# A minibinder on the surface of a bacterial phytanoyl-CoA dioxygenase

The surface that the binder covers on this bacterial phytanoyl-CoA dioxygenase is built from strands, the loops around them and a helix near the end of the chain. It mixes aromatic side chains with histidines, glutamines and charged groups. The binder, a helical miniprotein of 65 residues, meets it mainly with its second, third and fourth helices and a short C-terminal tail.

Target sequence: MVTLNNQNLQTSFDRDGYISISPLFSVEKVEEIKNELIRYIKEVAPNVPDHHIFYENKDDKTSIKQLQQMFTYDDYFKELIEKSPIREVAEIVLREKAEPKNLQFFNKPPGIGKPTPPHQDGYYFMLKKHNAVTCWLALEKVDEENGCIHYVKGSHKSEYRPHGRSNVLGFSQGITDFGNEEDKKNTVSFPGEPGTFLIHNAKTIHWAEGNKSQTRTRKALGFIYYGESAEINQEAHDAYQEKLRKEMKEKNLI

Starting binder sequence: SVKELAKSFKNKDEVKSYMKELIYEYGDSDKAGEMMDTAVDLAFAFDDNGNNAKEELLIFAFSRL

Computed backbone of the complex, before any changes:
């Protein structure tokens, strides 16, 4: 239970843009969650709509890269995102009711798990108040070899960085100007044992290396919550379109 | 146009399927930025009979690892 430290959690989150809680769950609960993930993959995923399953190699159905919306298709994961300490921590740091938006499985298979380039979740959420958080729960030991999370401390206090094509092969865009001295100085890594629990603000810059281990997997669950007052910012979309039009003009794509 | 493309979809599941194909085809390429631009524009253009599909589609298009 986290009620005794609510102000400390809020203070750390406001200062840094993230917090780490270890433990949030017992070792036994983490193992239960991992076993339920194994069951979901075997018994639920075959009947899930195809657009909610992503593969590292679409010709290899064992190469699962991501599962989405797991709480929509399974009562265990619905209870996990709706009725657990995870939502309680999200509500503490958001300071309002937290609405579940996605429960994802993030997998980096041995040797082939690709990097997650530096990015900010809220760049694409386009919320007026930026009042969203992402929780991340390691199901296995994570470290620099298999793709632990990195945050840029305090990055949530600045404007969104430009996002676009990444030089990292993979499934995602990233921050195009990442890597200055301030970014390096403020980067903190979060290796840890199974059950490592992280939560970050929508504006917090984060990234992970690829999985360079030839034998270890990197399995984690991600939980997205919006504050109940969240509103889509139409003006952010207009600004996004103006940026795109300017970039096409600069490239003479006419 | 993206508006015309958005009208071709019957529901948000079809939009998601299209976004997944964009991600697979362009996500590893020089065109990944254009792919994300298209996905964002689709999320705003798709009319789900006044329902708030934008939020769900933006969250979907942002399939971060």
């Amino acid at each position: 239970m986290v009620t005794l430290n609510n102000q400390n959690l809020q203070t750390s989150f406001d200062r840094d843009g993230y917090i780490s809680i270890s433990p949030l769950f017992s070792v036994e609960k983490v193992e239960e969650i991992k076993n339920e993930l194994i069951r979901y993959i075997k018994e639920v995923a075959p009947n899930v709509p195809d657009h909610h399953i992503f593969y590292e190699n679409k010709d290899d159905k064992t190469s699962i890269k991501q599962l989405q919306q797991m709480f929509t298709y399974d009562d265990y994961f619905k209870e996990l995102i709706e009725k657990s300490p995870i939502r309680e921590v999200a509500e503490i740091v958001l300071r309002e009711k937290a609405e579940p938006k996605n429960l994802q499985f993030f997998n980096k298979p041995p040797g082939i798990g690709k990097p997650t380039p530096p990015h900010q979740d809220g760049y694409y959420f386009m919320l007026k108040k930026h009042n969203a958080v992402t929780c991340w729960l390691a199901l296995e030991k994570v470290d620099e070899e298999n793709g632990c999370i990195h945050y840029v401390k305090g990055s949530h206090k600045s404007e969104y960085r430009p996002h676009g094509r990444s030089n990292v092969l993979g499934f995602s865009q990233g921050i195009t100007d990442f890597g200055n001295e301030e970014d390096k100085k403020n980067t903190v890594s979060f290796p840890g044992e199974p059950g490592t629990f992280l939560i970050h603000n929508a504006k917090t810059i984060h990234w992970a290396e690829g999985n360079k281990s030839q034998t270890r997997t990197r399995k984690a669950l991600g939980f997205i919550y919006y504050g109940e007052s969240a509103e889509i910012n139409q003006e952010a979309h207009d600004a996004y379109q103006e940026k795109l039009r300017k970039e096409m003009k600069e490239k003479n794509l006419i | 146009s993206v508006k015309e493309l958005a009208k071709s979809f019957k529901n948000k599941d079809e939009v998601k399927s299209y976004m997944k194909e964009l991600i697979y085809e362009y996500g590893d390429s020089d065109k990944a930025g254009e792919m994300m631009d298209t996905a964002v524009d689709l999320a705003f253009a798709f009319d789900d009979n006044g329902n708030n599909a934008k939020e769900e589609l933006l969250i979907f298009a942002f399939s971060r690892l």

All structures and effects here are computed, not measured, by comparing predicted interfaces. Each mutant is made from the best design so far and judged against it.

## The helix faces and the tail

Should D30→E + F44→L + F60→G be adopted, the target is predicted to be held far more weakly. In the starting design, binder F44 rests on target M126, I232, Q234 and H237, binder F60 lies against target H51, H52, F54 and Q68, and binder D30 only grazes target R165. The mutant has no reliable pose. Removing both aromatic rings is a plausible cause, but the changes cannot be separated, and the starting design stays.

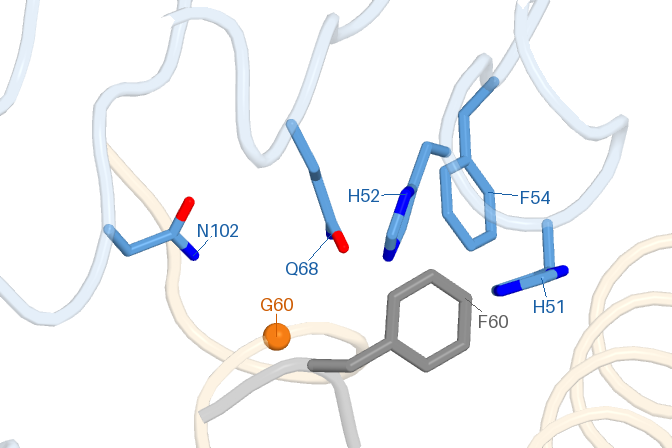
F60→G beside target H51, H52, F54 and Q68, with the old side chain in gray, the new one in orange and the target's residues in blue. Only one of the repeated predictions is pictured each time, with dashes for its possible hydrogen bonds; the discussion ignores those that don't recur across predictions.

For K16→M + I23→M + L65→E, the predicted binding outlook is positive. Binder L65 hardly reaches its neighbours, whereas E65 forms salt bridges with target K108 and R218, hydrogen-bonds to target W136 and, through its backbone, to target H119 and H206. Binder M16 keeps target H51 but gives up the hydrogen bond to H52; binder M23 keeps target F54 but leaves F171. A carboxylate among positive charges is the likeliest source of the gain, though it is not tested alone. All three changes are carried forward.

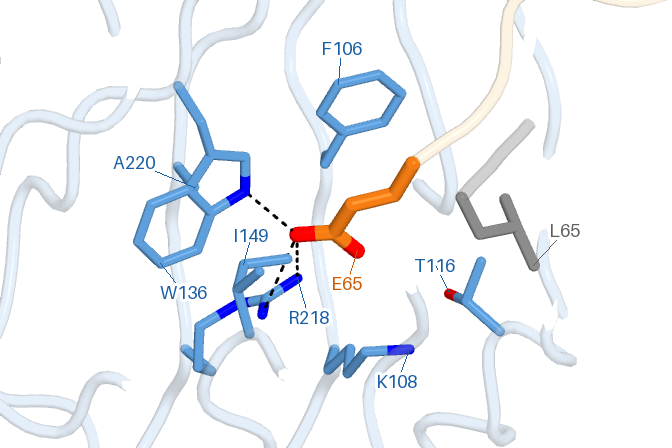
L65→E among target F106, K108, T116, W136 and R218.

D28→L + F44→L + R64→Q renders the binder less potent in the prediction. Binder position 28 trades a salt bridge with target K114 for contact with target N167, V168 and L169. Binder L44 retains only target M126 from the patch the ring covered, while binder Q64 hydrogen-bonds to target S172 and the backbone of Q173. The new contacts apparently do not repay the losses, and the changes are dropped.

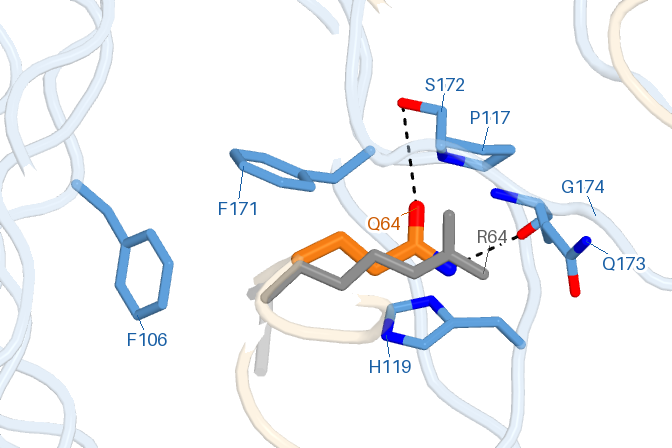
R64→Q near target H119, S172 and Q173.

## Along the third helix and beyond

With M35→S + M36→L + V40→Y, binding to the target drops, per the model. Binder S35 and L36 both touch target F171, but position 36 leaves target Y124 and Q173. Binder Y40 keeps the valine's partners, target Y124, M126 and Y240, and adds H237, while binder D41 loses its hydrogen bond to that histidine. The bulky ring may crowd the site, or the methionine at 36 may be missed. None of the changes is kept.

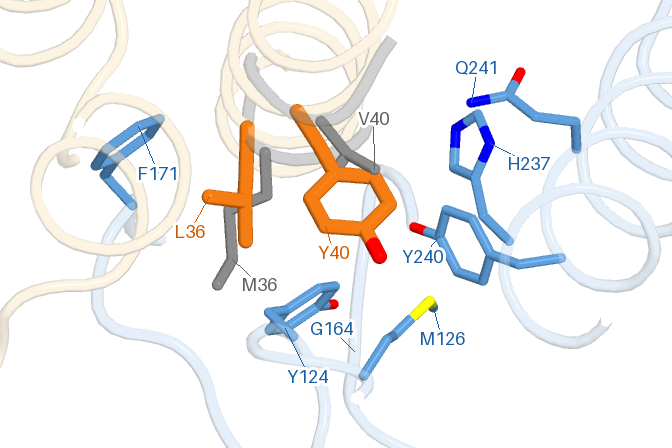
V40→Y and M36→L with target Y124, M126, F171, H237 and Y240.

If M35→L + M36→K + S63→K is adopted, a weaker hold on the target is expected. Binder position 35 has little contact either way. Binder K36 only brushes target Y124 and Q173, where methionine sat firmly, and binder K63 loses the serine's backbone hydrogen bond to target Q104. Both lysines probably bring charge without finding a partner for it, and the mutant is set aside.

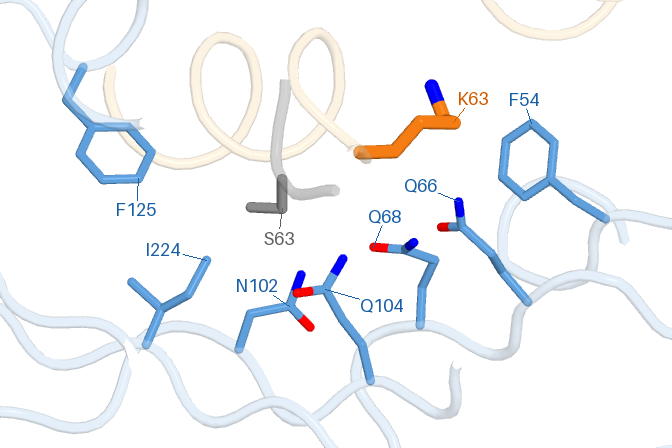
S63→K near target Q66, Q68, N102 and Q104.

The computed outlook for K31→N is neutral. Neither lysine nor asparagine in this binder loop makes a lasting contact with the target, which fits the lack of a clear effect. K31 is retained.

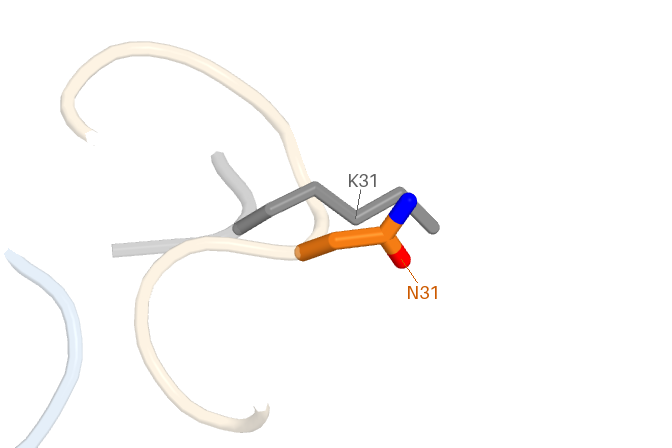
K31→N, with no target residue close enough to be drawn.

F44→S leaves the binder far less potent, as modelled. This single change takes the binder's ring off target M126, I232, Q234 and H237, and no dependable pose remains. Serine is probably too small and polar to cover that patch, so F44 stays.

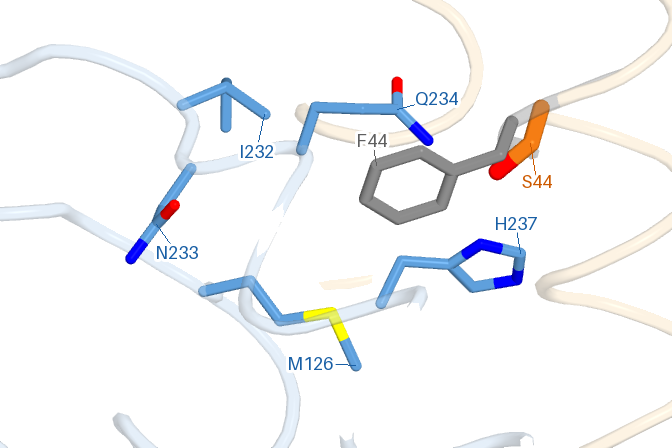
F44→S laid onto the earlier design's pose, beside target M126, I232, Q234 and H237.

When F44→Q is tried, predicted binding falls steeply. Glutamine reaches farther than serine, yet the model again cannot place the binder with confidence. Length alone seems insufficient: target M126 and I232 appear to need a broad nonpolar face against them. The phenylalanine is kept.

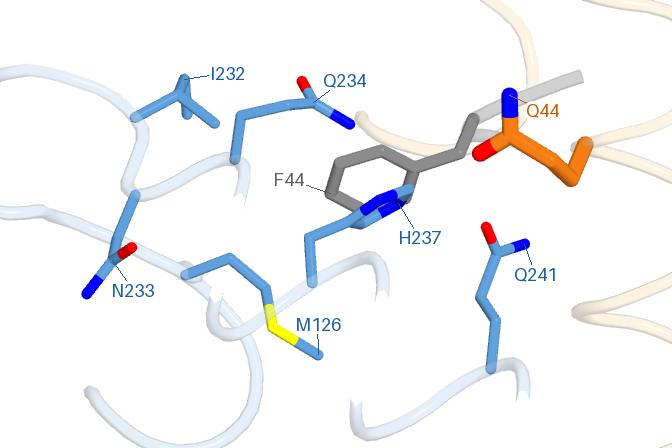
F44→Q beside target M126, I232, Q234 and H237.

Should V40→Q be adopted, the target is predicted to be held more tightly. Binder V40 offers only nonpolar contact with target Y124, M126 and Y240. Glutamine stays against Y124 and M126, exchanges Y240 for H237, and hydrogen-bonds to the backbone of Y124. Elsewhere, binder D30 settles against target R165 and binder F62 against target F125. The gain plausibly comes from a flexible amide reaching a backbone group that neither valine nor the earlier tyrosine engages. Q40 is carried forward.

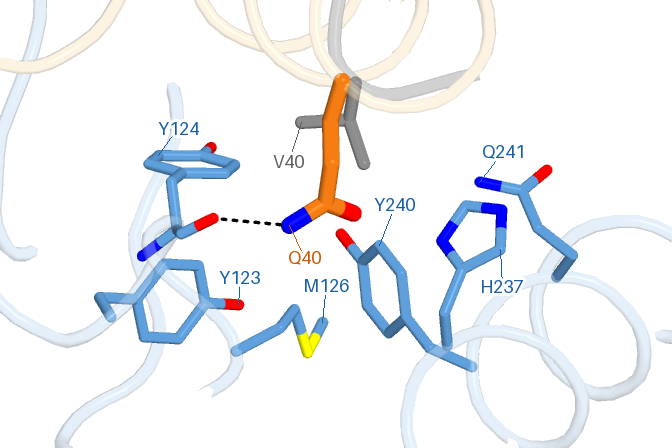
V40→Q among target Y124, M126, H237 and Y240.

## The fourth helix, the tail and the flanking contacts

For K20→I + K54→E + F60→A, the modelled outlook is strongly negative. Binder K20 forms a salt bridge with target D50 and hydrogen-bonds to the backbone of D50 and I53, which an isoleucine side chain cannot do. Alanine removes the binder's F60 ring from target H51, H52, F54 and Q68, while binder K54 has only marginal contact to lose. No trustworthy pose results. The changes at 20 and 60 are the likelier causes, and all three are discarded.

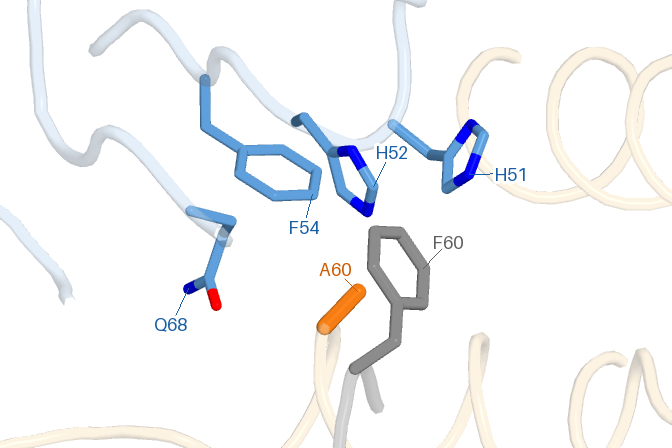
F60→A beside target H51, H52, F54 and Q68.

L58→V makes the binder less potent by prediction. Binder L58 only skims target Y124, F125 and I232, and valine actually gains contact with F125. However, binder D30, R64 and E65 lose contact with target R165, H119 and W136, respectively. The local contacts do not explain the decline; a β-branched residue may suit the helix less well and shift the tail. L58 stays.

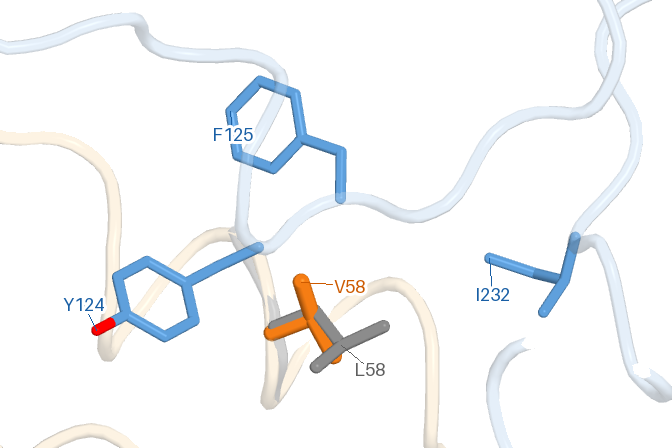
L58→V near target Y124, F125 and I232.

With R64→Q tried alone, computed binding drops. Binder R64 lies against target H119 and hydrogen-bonds to both the backbone and side chain of target Q173. Glutamine keeps H119 and the backbone bond, but exchanges the side-chain bond for one to target S172. Arginine's reach or charge may matter, since small gains elsewhere do not compensate. R64 is retained.

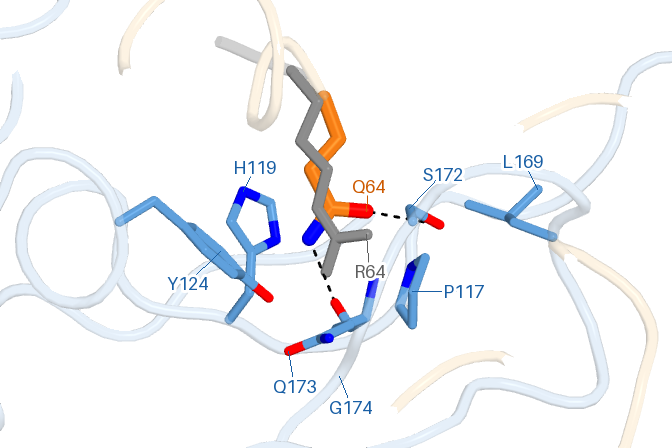
R64→Q with target H119, Y124, S172 and Q173.

Were M16→L + D30→E + F44→M adopted, the predicted hold on the target would be far weaker. Binder L16 still touches target H51, but binder E30 leaves target R165, and binder M44 keeps target I232 and H237 while losing M126 and Q234. Binder M36 and R64 also loosen from target Q173. Incomplete cover at position 44 fits the earlier mutants, although D30→E could contribute. The mutant is not kept.

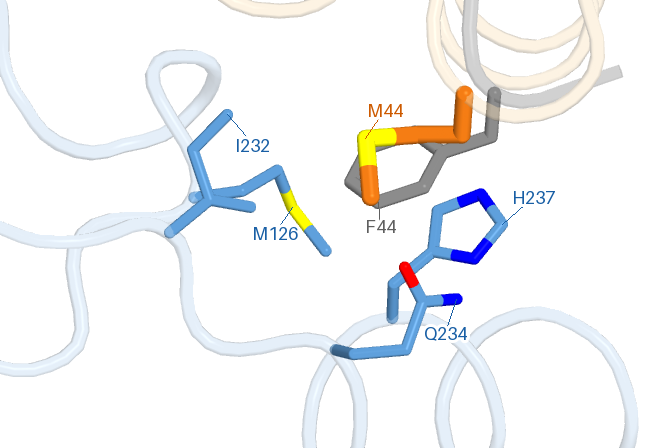
F44→M beside target M126, I232, Q234 and H237.

The predicted outlook for F62→Y + S63→R + E65→D is strongly negative. Binder Y62 adds hydrogen bonds to target H119 and D121, and binder R63 leaves target Q104 for F54, Q66 and Q68. Binder D65 keeps the salt bridge with target R218 and bonds to T116, but loses K108, W136 and H206. Binder Q40 also loses its bond to target Y124. Aspartate may be too short for its pocket, or the larger neighbours may displace the tail. All three changes are dropped.

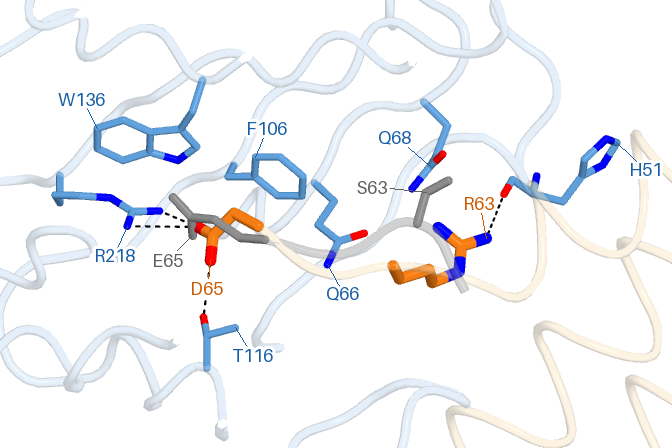
E65→D and S63→R with target Q66, Q68, F106, T116, W136 and R218.

R64→T renders the binder less potent, according to the model. Binder T64 hydrogen-bonds to target H119 but loses hold of Q173, and binder D30 and E65 lose contact with target R165 and W136. Like glutamine, threonine is shorter than arginine and uncharged, and it misses the side chain of target Q173, which may explain both results. R64 stays.

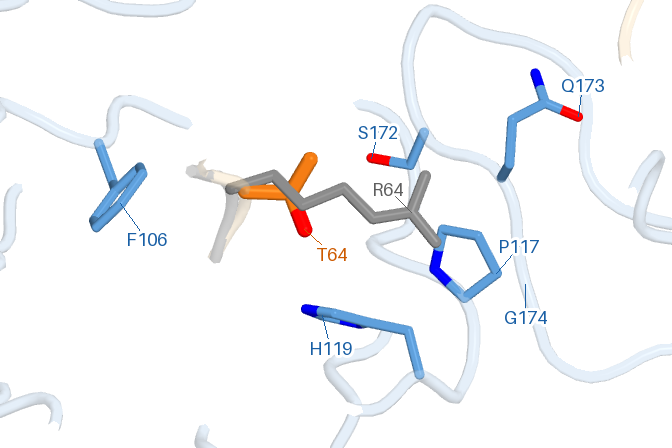
R64→T near target H119, S172 and Q173.

## The edges of the third helix

With G33→S + A39→M + D41→E, binding rises, per the model. Binder S33 rests on target G164, which glycine scarcely reached, and binder position 39 remains without a steady contact. Binder E41 keeps target Q241 but gives up the hydrogen bond to H237, while binder K54 gains contact with target I232. These modest shifts do not clearly explain the gain. All three new residues favor helices more than the old ones, which may help. The changes are carried forward together.

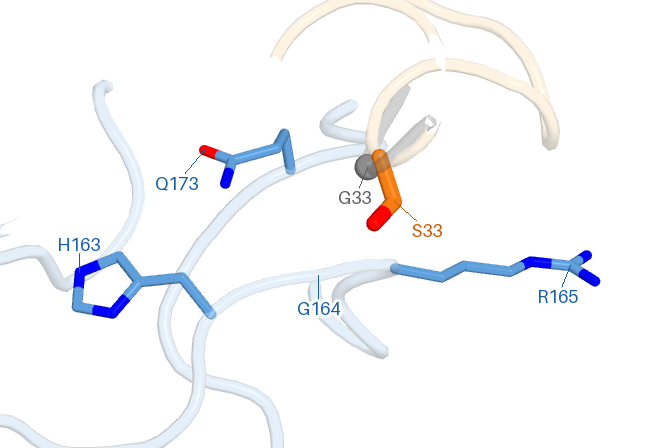
G33→S beside target H163, G164, R165 and Q173.

## What this surface asks of a binder

The best design overall carries K16→M + I23→M + G33→S + A39→M + V40→Q + D41→E + L65→E. Its interface is modelled with confidence, and it is predicted to bind far better than the starting design.

Final binder sequence: SVKELAKSFKNKDEVMSYMKELMYEYGDSDKASEMMDTMQELAFAFDDNGNNAKEELLIFAFSRE

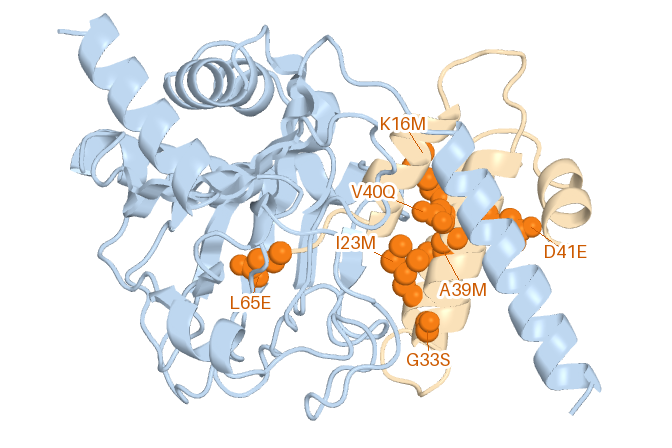
The whole final complex, with the target in pale blue, the binder in pale orange and the side chains that differ from the start as orange spheres.

The predictions favor phenylalanine at binder position 44, covering target M126, I232, Q234 and H237. They also favor glutamine at binder position 40, bonded to the backbone of target Y124, arginine at 64, reaching target Q173, and leucine over valine at 58. Single changes support each of these preferences.

Evidence from combined changes is less direct. It favors glutamate at binder position 65, paired with target K108 and R218, and phenylalanine at 60, against target H51, H52 and F54. It also supports keeping binder K20 beside target D50 and binder M36 against target Y124 and Q173. Binder position 31, by contrast, accepts lysine or asparagine.

The predictions argue against small or polar residues at binder position 44, and against shortening the side chain at 64. More tentatively, they disfavor stripping the ring from 60, using aspartate at 65 or placing long, positive side chains at 63. Extra contacts alone are no guide, since several mutants gain them and still lose predicted affinity.